# Shaping a nanobody to a DUF2384 protein from Duganella

How do you grip a surface that is both greasy and charged? The site on this target, a DUF2384 domain-containing protein from Duganella, sets tryptophan, proline and alanine among glutamines, glutamates, a lysine and an arginine. A binder must cover the nonpolar groups without leaving their polar neighbours stranded.

The target sequence: MCNDEDYRAARERTIKKMLNMCEWLTHDALVERIGQPWAEEAIVQWETEQRIFSIPSEDGKLYPRFQFDETMKPVLVIKDILALLAKDDSIAIAAWFIFKNGWIEKIVDGKIVSVAPMHALEDREAVLAAARNERGTHFA

The starting nanobody: QVQLQESGGGLVQPGGSLRLSCAASGSISSSYDLGWYRQPPGKQREWVATINYEDSPYYADSVKGRFAISRDNAKNTVYLQMNDLKPEDTAVYYCNAWLGTKSSWGQGTQVTVSS

Structure prediction before any mutation:
């Protein structure tokens, strides 16, 4: 038998950390931010089509802000990333975007630094390459 | 700012059909959300239908299954096909174009559904 209480506690600690690492929107906040009468139906459709994702919380779904552009439309590359990751666990999906994983590097002030995928979404080729590497984690 | 002009309104019996057109000045890029609103007599303007920047259509519950929105970007035109019209659909219908920050509105076309 595995230690379910330790796994549950570690998972909850990870979720709390992620909630502090970027902006998250409740469903109602997302609807309000879009500000259009079709917003609620569009959000359902976008999730169904895997163009965006959410994580569960006690009060409903939470949506990371980084998957929307400045006009609150889904960032196009998110769909392709989600398809490549092919994960069933929304917490694992969020963790992939939010934590540094070593596949994406930038030069900042002359130094090479690792960046989390959520900060590199404008570099379509880099984030897709990183997603492909995650998918093939158990081979080389 | 896009200028919009509606046409196709008129008097129709219950159960009838009308097709509204909205011609835009200049090019309606694929970035626009295009829609129809209506103002029934003595009521506030209410949303009817939108076709968003990805050509996904959305409808108010009161018109689902009866109305169909479409766009033709080559003709700078958005359409509203209205079927199975009811007296409650009587209103001035307005075309709307939205590009993230501000709406452009047409002047409206009257639809009257009456025996």
């Amino acid at each position: 038998m595995c230690n379910d209480e330790d796994y549950r506690a570690a998972r909850e600690r990870t979720i709390k950390k992620m909630l502090n690492m970027c902006e998250w929107l409740t469903h109602d906040a997302l609807v309000e931010r879009i500000g259009q009468p079709w917003a609620e139906e569009a959000i359902v459709q976008w999730e169904t089509e895997q163009r965006i994702f959410s994580i569960p919380s006690e009060d409903g779904k939470l949506y990371p802000r980084f998957q929307f552009d400045e006009t609150m439309k889904p960032v196009l590359v998110i769909k392709d990333i989600l398809a490549l990751l092919a994960k069933d666990d929304s917490i694992a999906i969020a963790a992939w975007f939010i934590f540094k994983n070593g596949w994406i590097e930038k030069i900042v002030d002359g130094k090479i630094v690792s960046v989390a995928p959520m900060h590199a979404l404008e570099d379509r080729e880099a984030v897709l390459a990183a997603a492909r590497n995650e998918r093939g984690t158990h081979f080389a | 700012q896009v200028q919009l002009q509606e046409s196709g309104g008129g008097l129709v019996q219950p159960g009838g059909s009308l097709r509204l057109s909205c011609a835009a000045s200049g090019s309606i890029s694929s970035s626009y959300d295009l829609g129809w609103y209506r103002q029934p007599p003595g009521k506030q303007r209410e949303w009817v239908a939108t076709i968003n920047y990805e050509d996904s259509p959305y409808y108010a519950d009161s018109v689902k299954g009866r109305f169909a929105i479409s766009r033709d970007n080559a003709k700078n035109t958005v359409y509203l096909q209205m079927n199975d019209l009811k007296p409650e659909d009587t209103a001035v219908y307005y075309c709307n174009a939205w590009l993230g920050t501000k709406s452009s509105w047409g002047q409206g076309t009257q639809v009257t559904v009456s025996s």

Every structure and binding effect here is predicted, not measured. Numbering runs sequentially along each chain, with no antibody scheme.

At the start, the binder's framework Trp47 rests on the target's Pro37 and Trp38, and its Lys64 forms a salt bridge with Glu41. In CDR2, Thr50 lies on the target's Trp38, Tyr53 on Lys73, and Tyr58 across Trp38, Glu41 and Ala42; Tyr58 also hydrogen-bonds to Gln45, and Glu54 pairs with Arg51. The binder's Ser31 makes a backbone hydrogen bond to Lys73, and its Trp98 lies against Gln36. Each step modifies the current lead, the best design so far, which changes only when a variant beats it.

## CDR2 and its neighbours at the target's helix

Step 1. Would you expect Y53Q+S56V+W98Q to push affinity up or down?

Result: Down, and far down, in the prediction. The binder gives up the rings that lie on the target's Lys73 and Gln36, and Ser56, which grazes Gln45, becomes nonpolar. No reliable pose emerges. Lost aromatic surface is a plausible cause, but the substitutions cannot be judged separately.

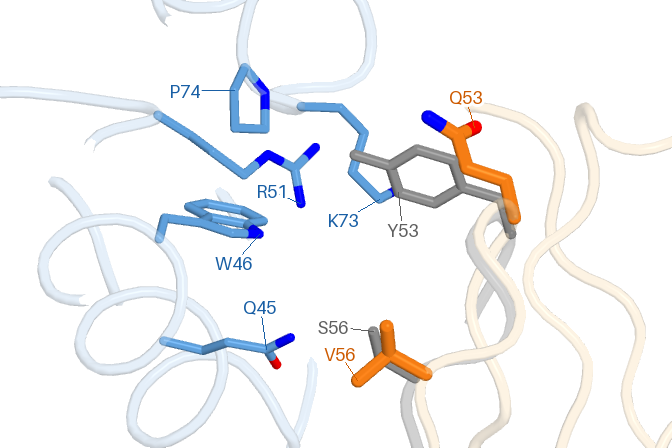
Y53Q and S56V near the target's Gln45, Arg51 and Lys73, with old side chains gray, new ones orange and target residues blue. Here and below, any dashes link polar atoms that lie close in one sampled model; the text counts only contacts that most of the models share.

Step 2. What is the net effect on predicted binding of Y53H alone?

Result: A large net loss. The binder's Tyr53 packs against the target's Lys73, whereas with histidine the model cannot place the binder with confidence. A smaller, more polar ring apparently cannot stand in for tyrosine in this lead.

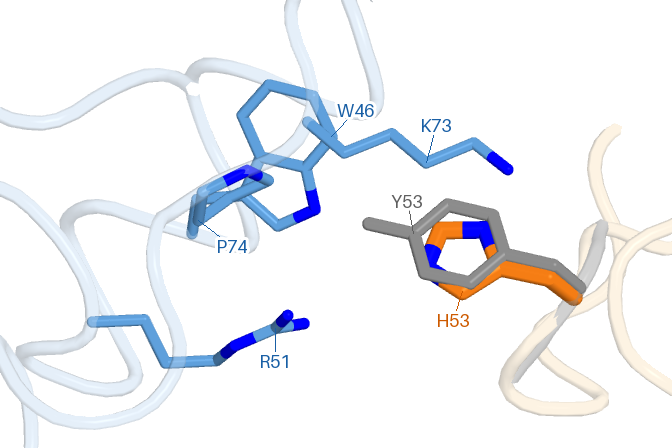
Y53H laid onto the earlier design's pose, beside the target's Trp46, Arg51 and Lys73.

Step 3. If we swap in Y58L, does the modelled binder hold on any differently?

Result: Not really, so the current lead stays. Leucine still covers the target's Glu41 and Ala42 but loses tyrosine's contact with Trp38 and its hydrogen bond to Gln45. Elsewhere, the binder's Asp33 engages Trp38 and Lys73 and its Tyr37 meets Pro37, while Tyr53 leaves Lys73 and Glu54 leaves Arg51. The gains and losses seem to cancel.

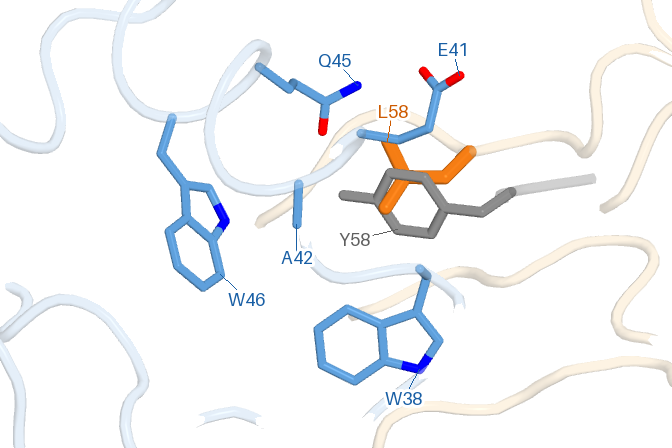
Y58L against the target's Trp38, Glu41, Ala42 and Gln45.

Step 4. Does D33N make this a better binder in the prediction?

Result: No, a much worse one. The binder's Asp33, in CDR1, only brushes the target's Trp38, yet the similarly sized asparagine leaves no trustworthy pose. Since Asp33 can pair with the target's Lys73, as in step 3, its negative charge may matter more than its starting contacts suggest.

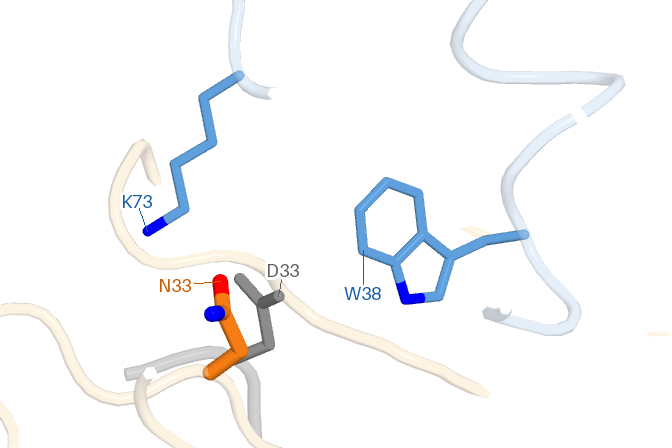
D33N laid onto the earlier design's pose, near the target's Trp38 and Lys73.

Step 5. Is the Y58K+Y59W version predicted to outperform the current lead?

Result: No, it is far poorer. A flexible, charged lysine replaces the binder's ring over the target's Trp38, Glu41 and Ala42, and a bulkier tryptophan replaces Tyr59, which scarcely reaches Glu41. The pose becomes uncertain. Lysine may suit this partly nonpolar patch badly, though either substitution could be responsible.

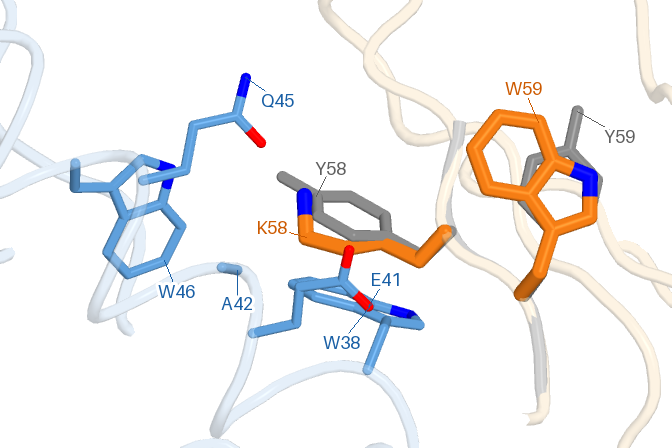
Y58K+Y59W laid onto the earlier design's pose, by the target's Trp38, Glu41 and Gln45.

## CDR1 and CDR2 around the target's Trp38 and Lys73

Step 6. Which way would you expect D33T to move affinity?

Result: Sharply down, by prediction. Threonine puts a neutral, branched side chain where the binder's aspartate skims the target's Trp38, and no dependable pose is found. As with asparagine, the missing carboxylate is a reasonable suspect.

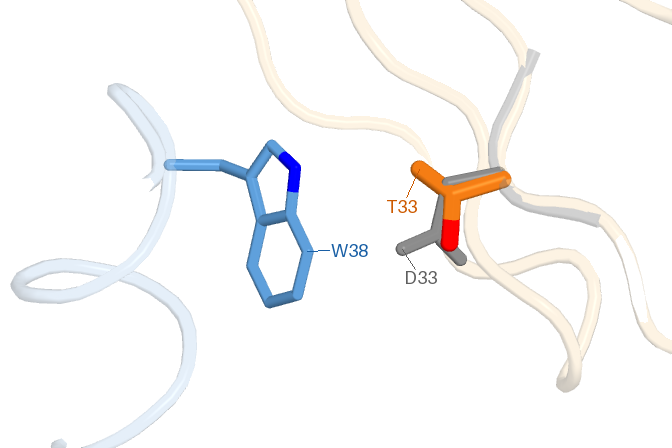
D33T laid onto the earlier design's pose, next to the target's Trp38.

Step 7. What is the net effect on computed binding when the current lead takes Y53D?

Result: A heavy net loss. An acid might seem a natural partner for the target's Lys73, but it removes the binder's ring from that lysine, and the model settles on no clear arrangement. Lysine has a long hydrocarbon stem, and covering it may be what this lead needs.

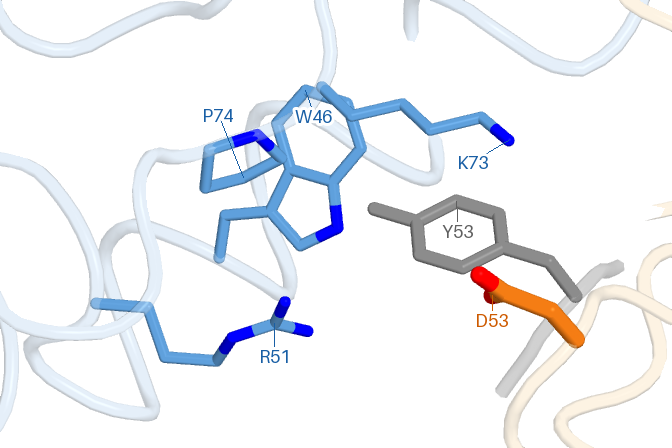
Y53D laid onto the earlier design's pose, near the target's Arg51, Lys73 and Pro74.

Step 8. With D33E+S56L+W98Y, is the binder predicted to hold the target any differently?

Result: Yes, it loses much of its hold. The binder's acid beside the target's Trp38 lengthens, its serine near Gln45 becomes leucine, and its ring on Gln36 shrinks. The pose is unresolved. Keeping a negative charge at position 33 does not protect this combination, but we cannot tell which substitution does the harm.

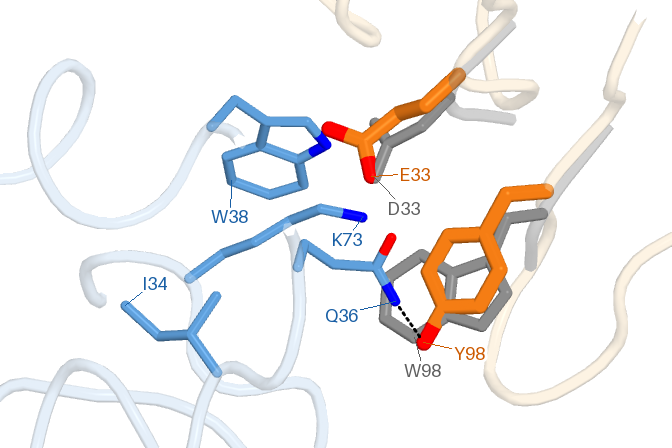
W98Y and D33E with the target's Gln36, Trp38 and Lys73.

Step 9. Does Y53T improve the binder, as modelled?

Result: No, it makes it worse, though less severely than histidine or aspartate. Threonine is much shorter than the binder's tyrosine on the target's Lys73, and again the placement is uncertain. This lead seems to rely on that packing; the contacts do not explain the milder penalty.

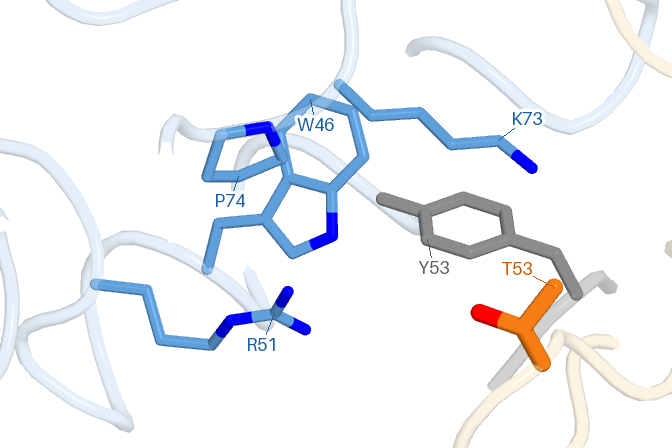
Y53T near the target's Trp46, Arg51 and Lys73.

Step 10. Is the N52I version a better predicted binder than the current lead?

Result: Yes, and it becomes the current lead. The binder's Asn52 has no lasting contact, whereas isoleucine packs against both Trp38 and Lys73 of the target. The binder's Asp33 also gains a salt bridge to Lys73. Nonpolar cover for the indole and the lysine stem, with an acid at the lysine's tip, appears to outweigh losing the Ser31 hydrogen bond and the Glu54 bridge to the target's Arg51.

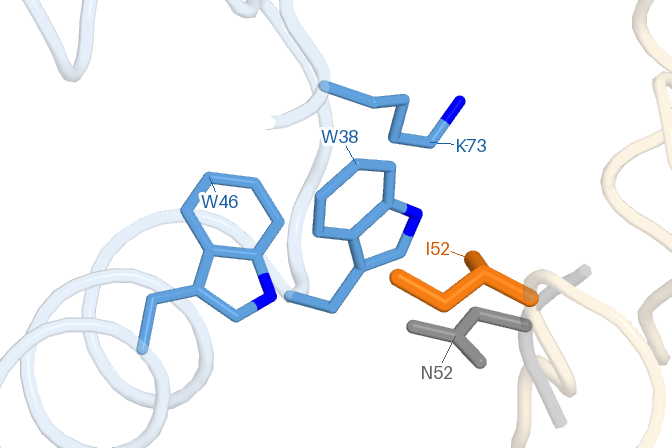
N52I beside the target's Trp38, Trp46 and Lys73.

Step 11. Does E54D+Y58F push the expected affinity up or down?

Result: Up, and both substitutions carry forward. The binder's Glu54 has no stable partner in this lead, but the shorter aspartate forms a salt bridge with the target's Arg51. Phe58 keeps tyrosine's packing on Trp38, Glu41 and Ala42 and adds Gln45, so the hydroxyl looks dispensable. The binder's Tyr53 also gains contact with the target's Leu76 and a hydrogen bond to the Pro74 backbone. Neither substitution can claim the gain alone.

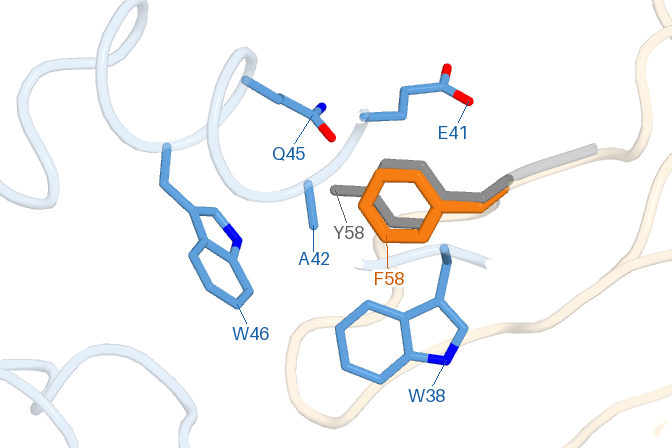
Y58F against the target's Trp38, Glu41, Ala42 and Gln45.

## The CDR loops and the rim of the site

Step 12. What is the net effect of Y53P+W98H on predicted binding?

Result: A net gain, and the pair joins the current lead. The binder's His98 keeps tryptophan's packing on the target's Gln36 and adds a hydrogen bond to it. Pro53 hardly reaches Lys73, giving up tyrosine's packing on Lys73, Pro74 and Leu76 and its hydrogen bonds to Arg51 and the Pro74 backbone.

Why is losing Tyr53 tolerable now? Perhaps the binder's Ile52 has taken over covering the lysine, and proline may stiffen the loop. Both ideas are inferences, since the substitutions arrive together.

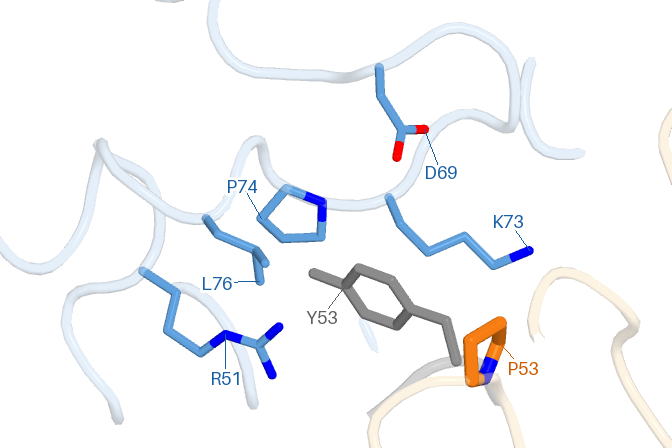
Y53P near the target's Arg51, Lys73, Pro74 and Leu76.

Step 13. If we swap in F58L+L99P, does the predicted grip change?

Result: Yes, it weakens greatly. The binder's Leu58 touches the same target residues as phenylalanine, while Pro99 loses leucine's faint contact with Thr71. The binder's Asp54 parts from Arg51, although its Tyr37, Trp47 and Asp55 gain contacts with Pro37, Glu41 and Trp46, respectively. These exchanges hardly explain so large a drop. Leucine at 58 is tolerated in step 3, so proline may distort CDR3, but the background also differs.

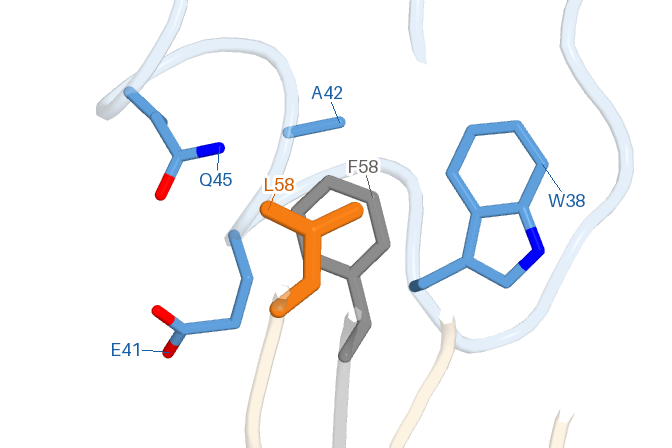
F58L against the target's Trp38, Glu41, Ala42 and Gln45.

Step 14. Does S56T+H98E make a better binder in the model?

Result: No, it is about the same, and neither substitution is kept. The binder's Thr56 grazes the target's Gln45 and Arg51, as serine does. Glu98 gives up histidine's hydrogen bond and most of its contact with Gln36, and Phe58 slips off Gln45. The lack of a penalty suggests that the Gln36 hydrogen bond is not essential.

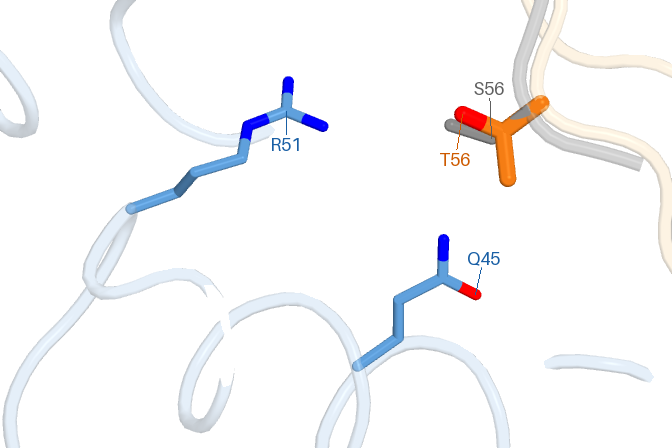
S56T near the target's Gln45 and Arg51.

Step 15. Is the I28S version predicted to bind better than the current lead?

Result: No, they are on par, and the lead is unchanged. Neither isoleucine nor serine at this CDR1 position of the binder makes steady contact, so the change in polarity probably goes unfelt by the target.

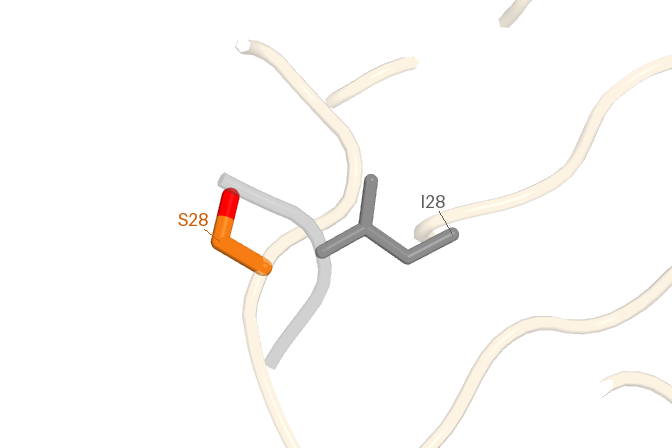
I28S, with no target residue close enough to be drawn.

Step 16. Would you expect S56T+G100L+T101G to raise or lower affinity?

Result: The prediction rises, and all three substitutions carry forward. The binder's Gly100 has no regular contact, but leucine packs on the target's Glu70 and Thr71, extending the interface onto that loop. Position 101 stays unengaged, Thr56 grazes only Gln45, and Phe58 loses its Gln45 contact. Leu100 is the likeliest contributor, although it is never tested alone.

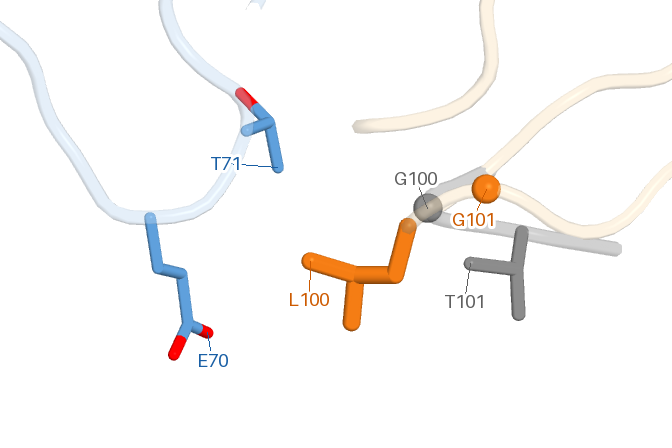
G100L+T101G beside the target's Glu70 and Thr71.

## The binder's contacts with Lys73 and the helical face

Step 17. What is the net effect on modelled binding of D33H+F58R?

Result: A large net loss, with no credible pose. The binder surrenders both its salt bridge from Asp33 to the target's Lys73 and its ring over Trp38, Glu41 and Ala42. Arginine could in principle pair with Glu41, but the binder's Lys64 already does so. Either substitution may account for the drop.

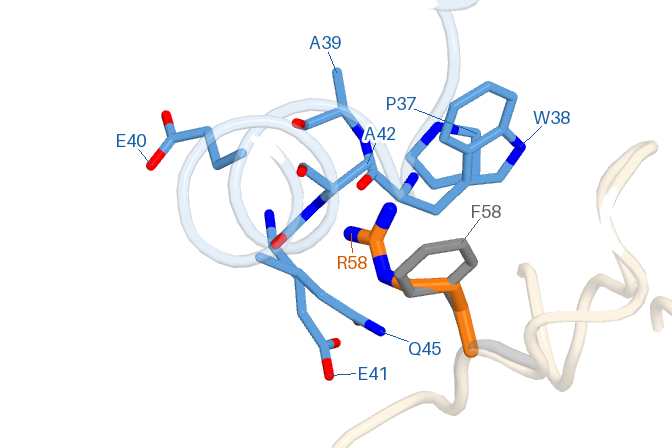
F58R laid onto the earlier design's pose, by the target's Trp38, Glu41, Ala42 and Gln45.

Step 18. With P53G+F58P, does the binder hold on any differently in the prediction?

Result: Yes, far less well, so the current lead stands. The binder's Gly53 loses proline's light touch on the target's Lys73, and Pro58 reaches Trp38 and Glu41 but not Ala42. The binder's Asp55 replaces Asp54 as the partner of Arg51 and hydrogen-bonds to Trp46, while its Tyr37 meets Pro37. Reduced cover of the helix and altered CDR2 backbone preferences could both contribute.

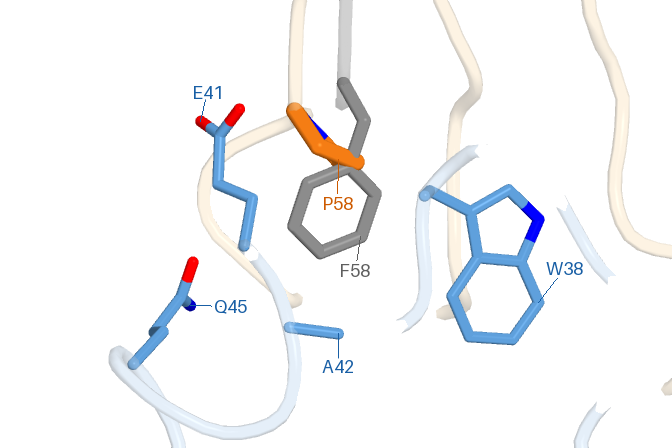
F58P against the target's Trp38, Glu41, Ala42 and Gln45.

## What this target wants from a binder

The best design comes from step 16 and carries N52I+Y53P+E54D+S56T+Y58F+W98H+G100L+T101G. It is predicted to bind far better than the start, with a confidently modelled interface.

Its sequence: QVQLQESGGGLVQPGGSLRLSCAASGSISSSYDLGWYRQPPGKQREWVATIIPDDTPFYADSVKGRFAISRDNAKNTVYLQMNDLKPEDTAVYYCNAHLLGKSSWGQGTQVTVSS

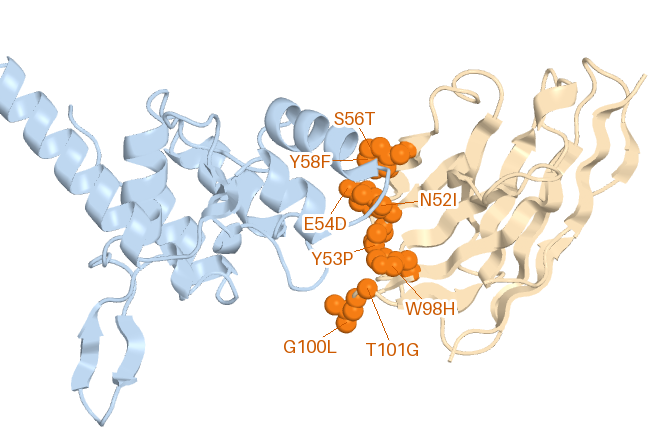
The final complex, with the target pale blue, the binder pale orange and side chains that differ from the start as orange spheres.

The predictions favor a largely nonpolar cover for the target's Trp38, supplied by the binder's Trp47, Thr50, Ile52 and Phe58. Ile52, which also packs on Lys73, is the only gain traced to a single substitution. Phenylalanine suits position 58, though leucine matches tyrosine there in the starting design.

Around this core, they favor matched charges: the binder's Asp33 with the target's Lys73, Asp54 with Arg51, and Lys64 with Glu41. Trp47, Thr50 and Lys64 are never varied, so their value is inferred from contacts. At the rim, the best design uses His98 against the target's Gln36, apparently an optional contact, and a nonpolar Leu100 against Glu70 and Thr71.

The predictions argue against replacing the binder's Asp33, and against stripping Tyr53 while nothing else covers the target's Lys73; Pro53 succeeds in a design that already has Ile52. Lysine, arginine or proline at 58, glycine at 53 and proline at 99 also deserve caution, although each fares badly only alongside another substitution and is never tested alone.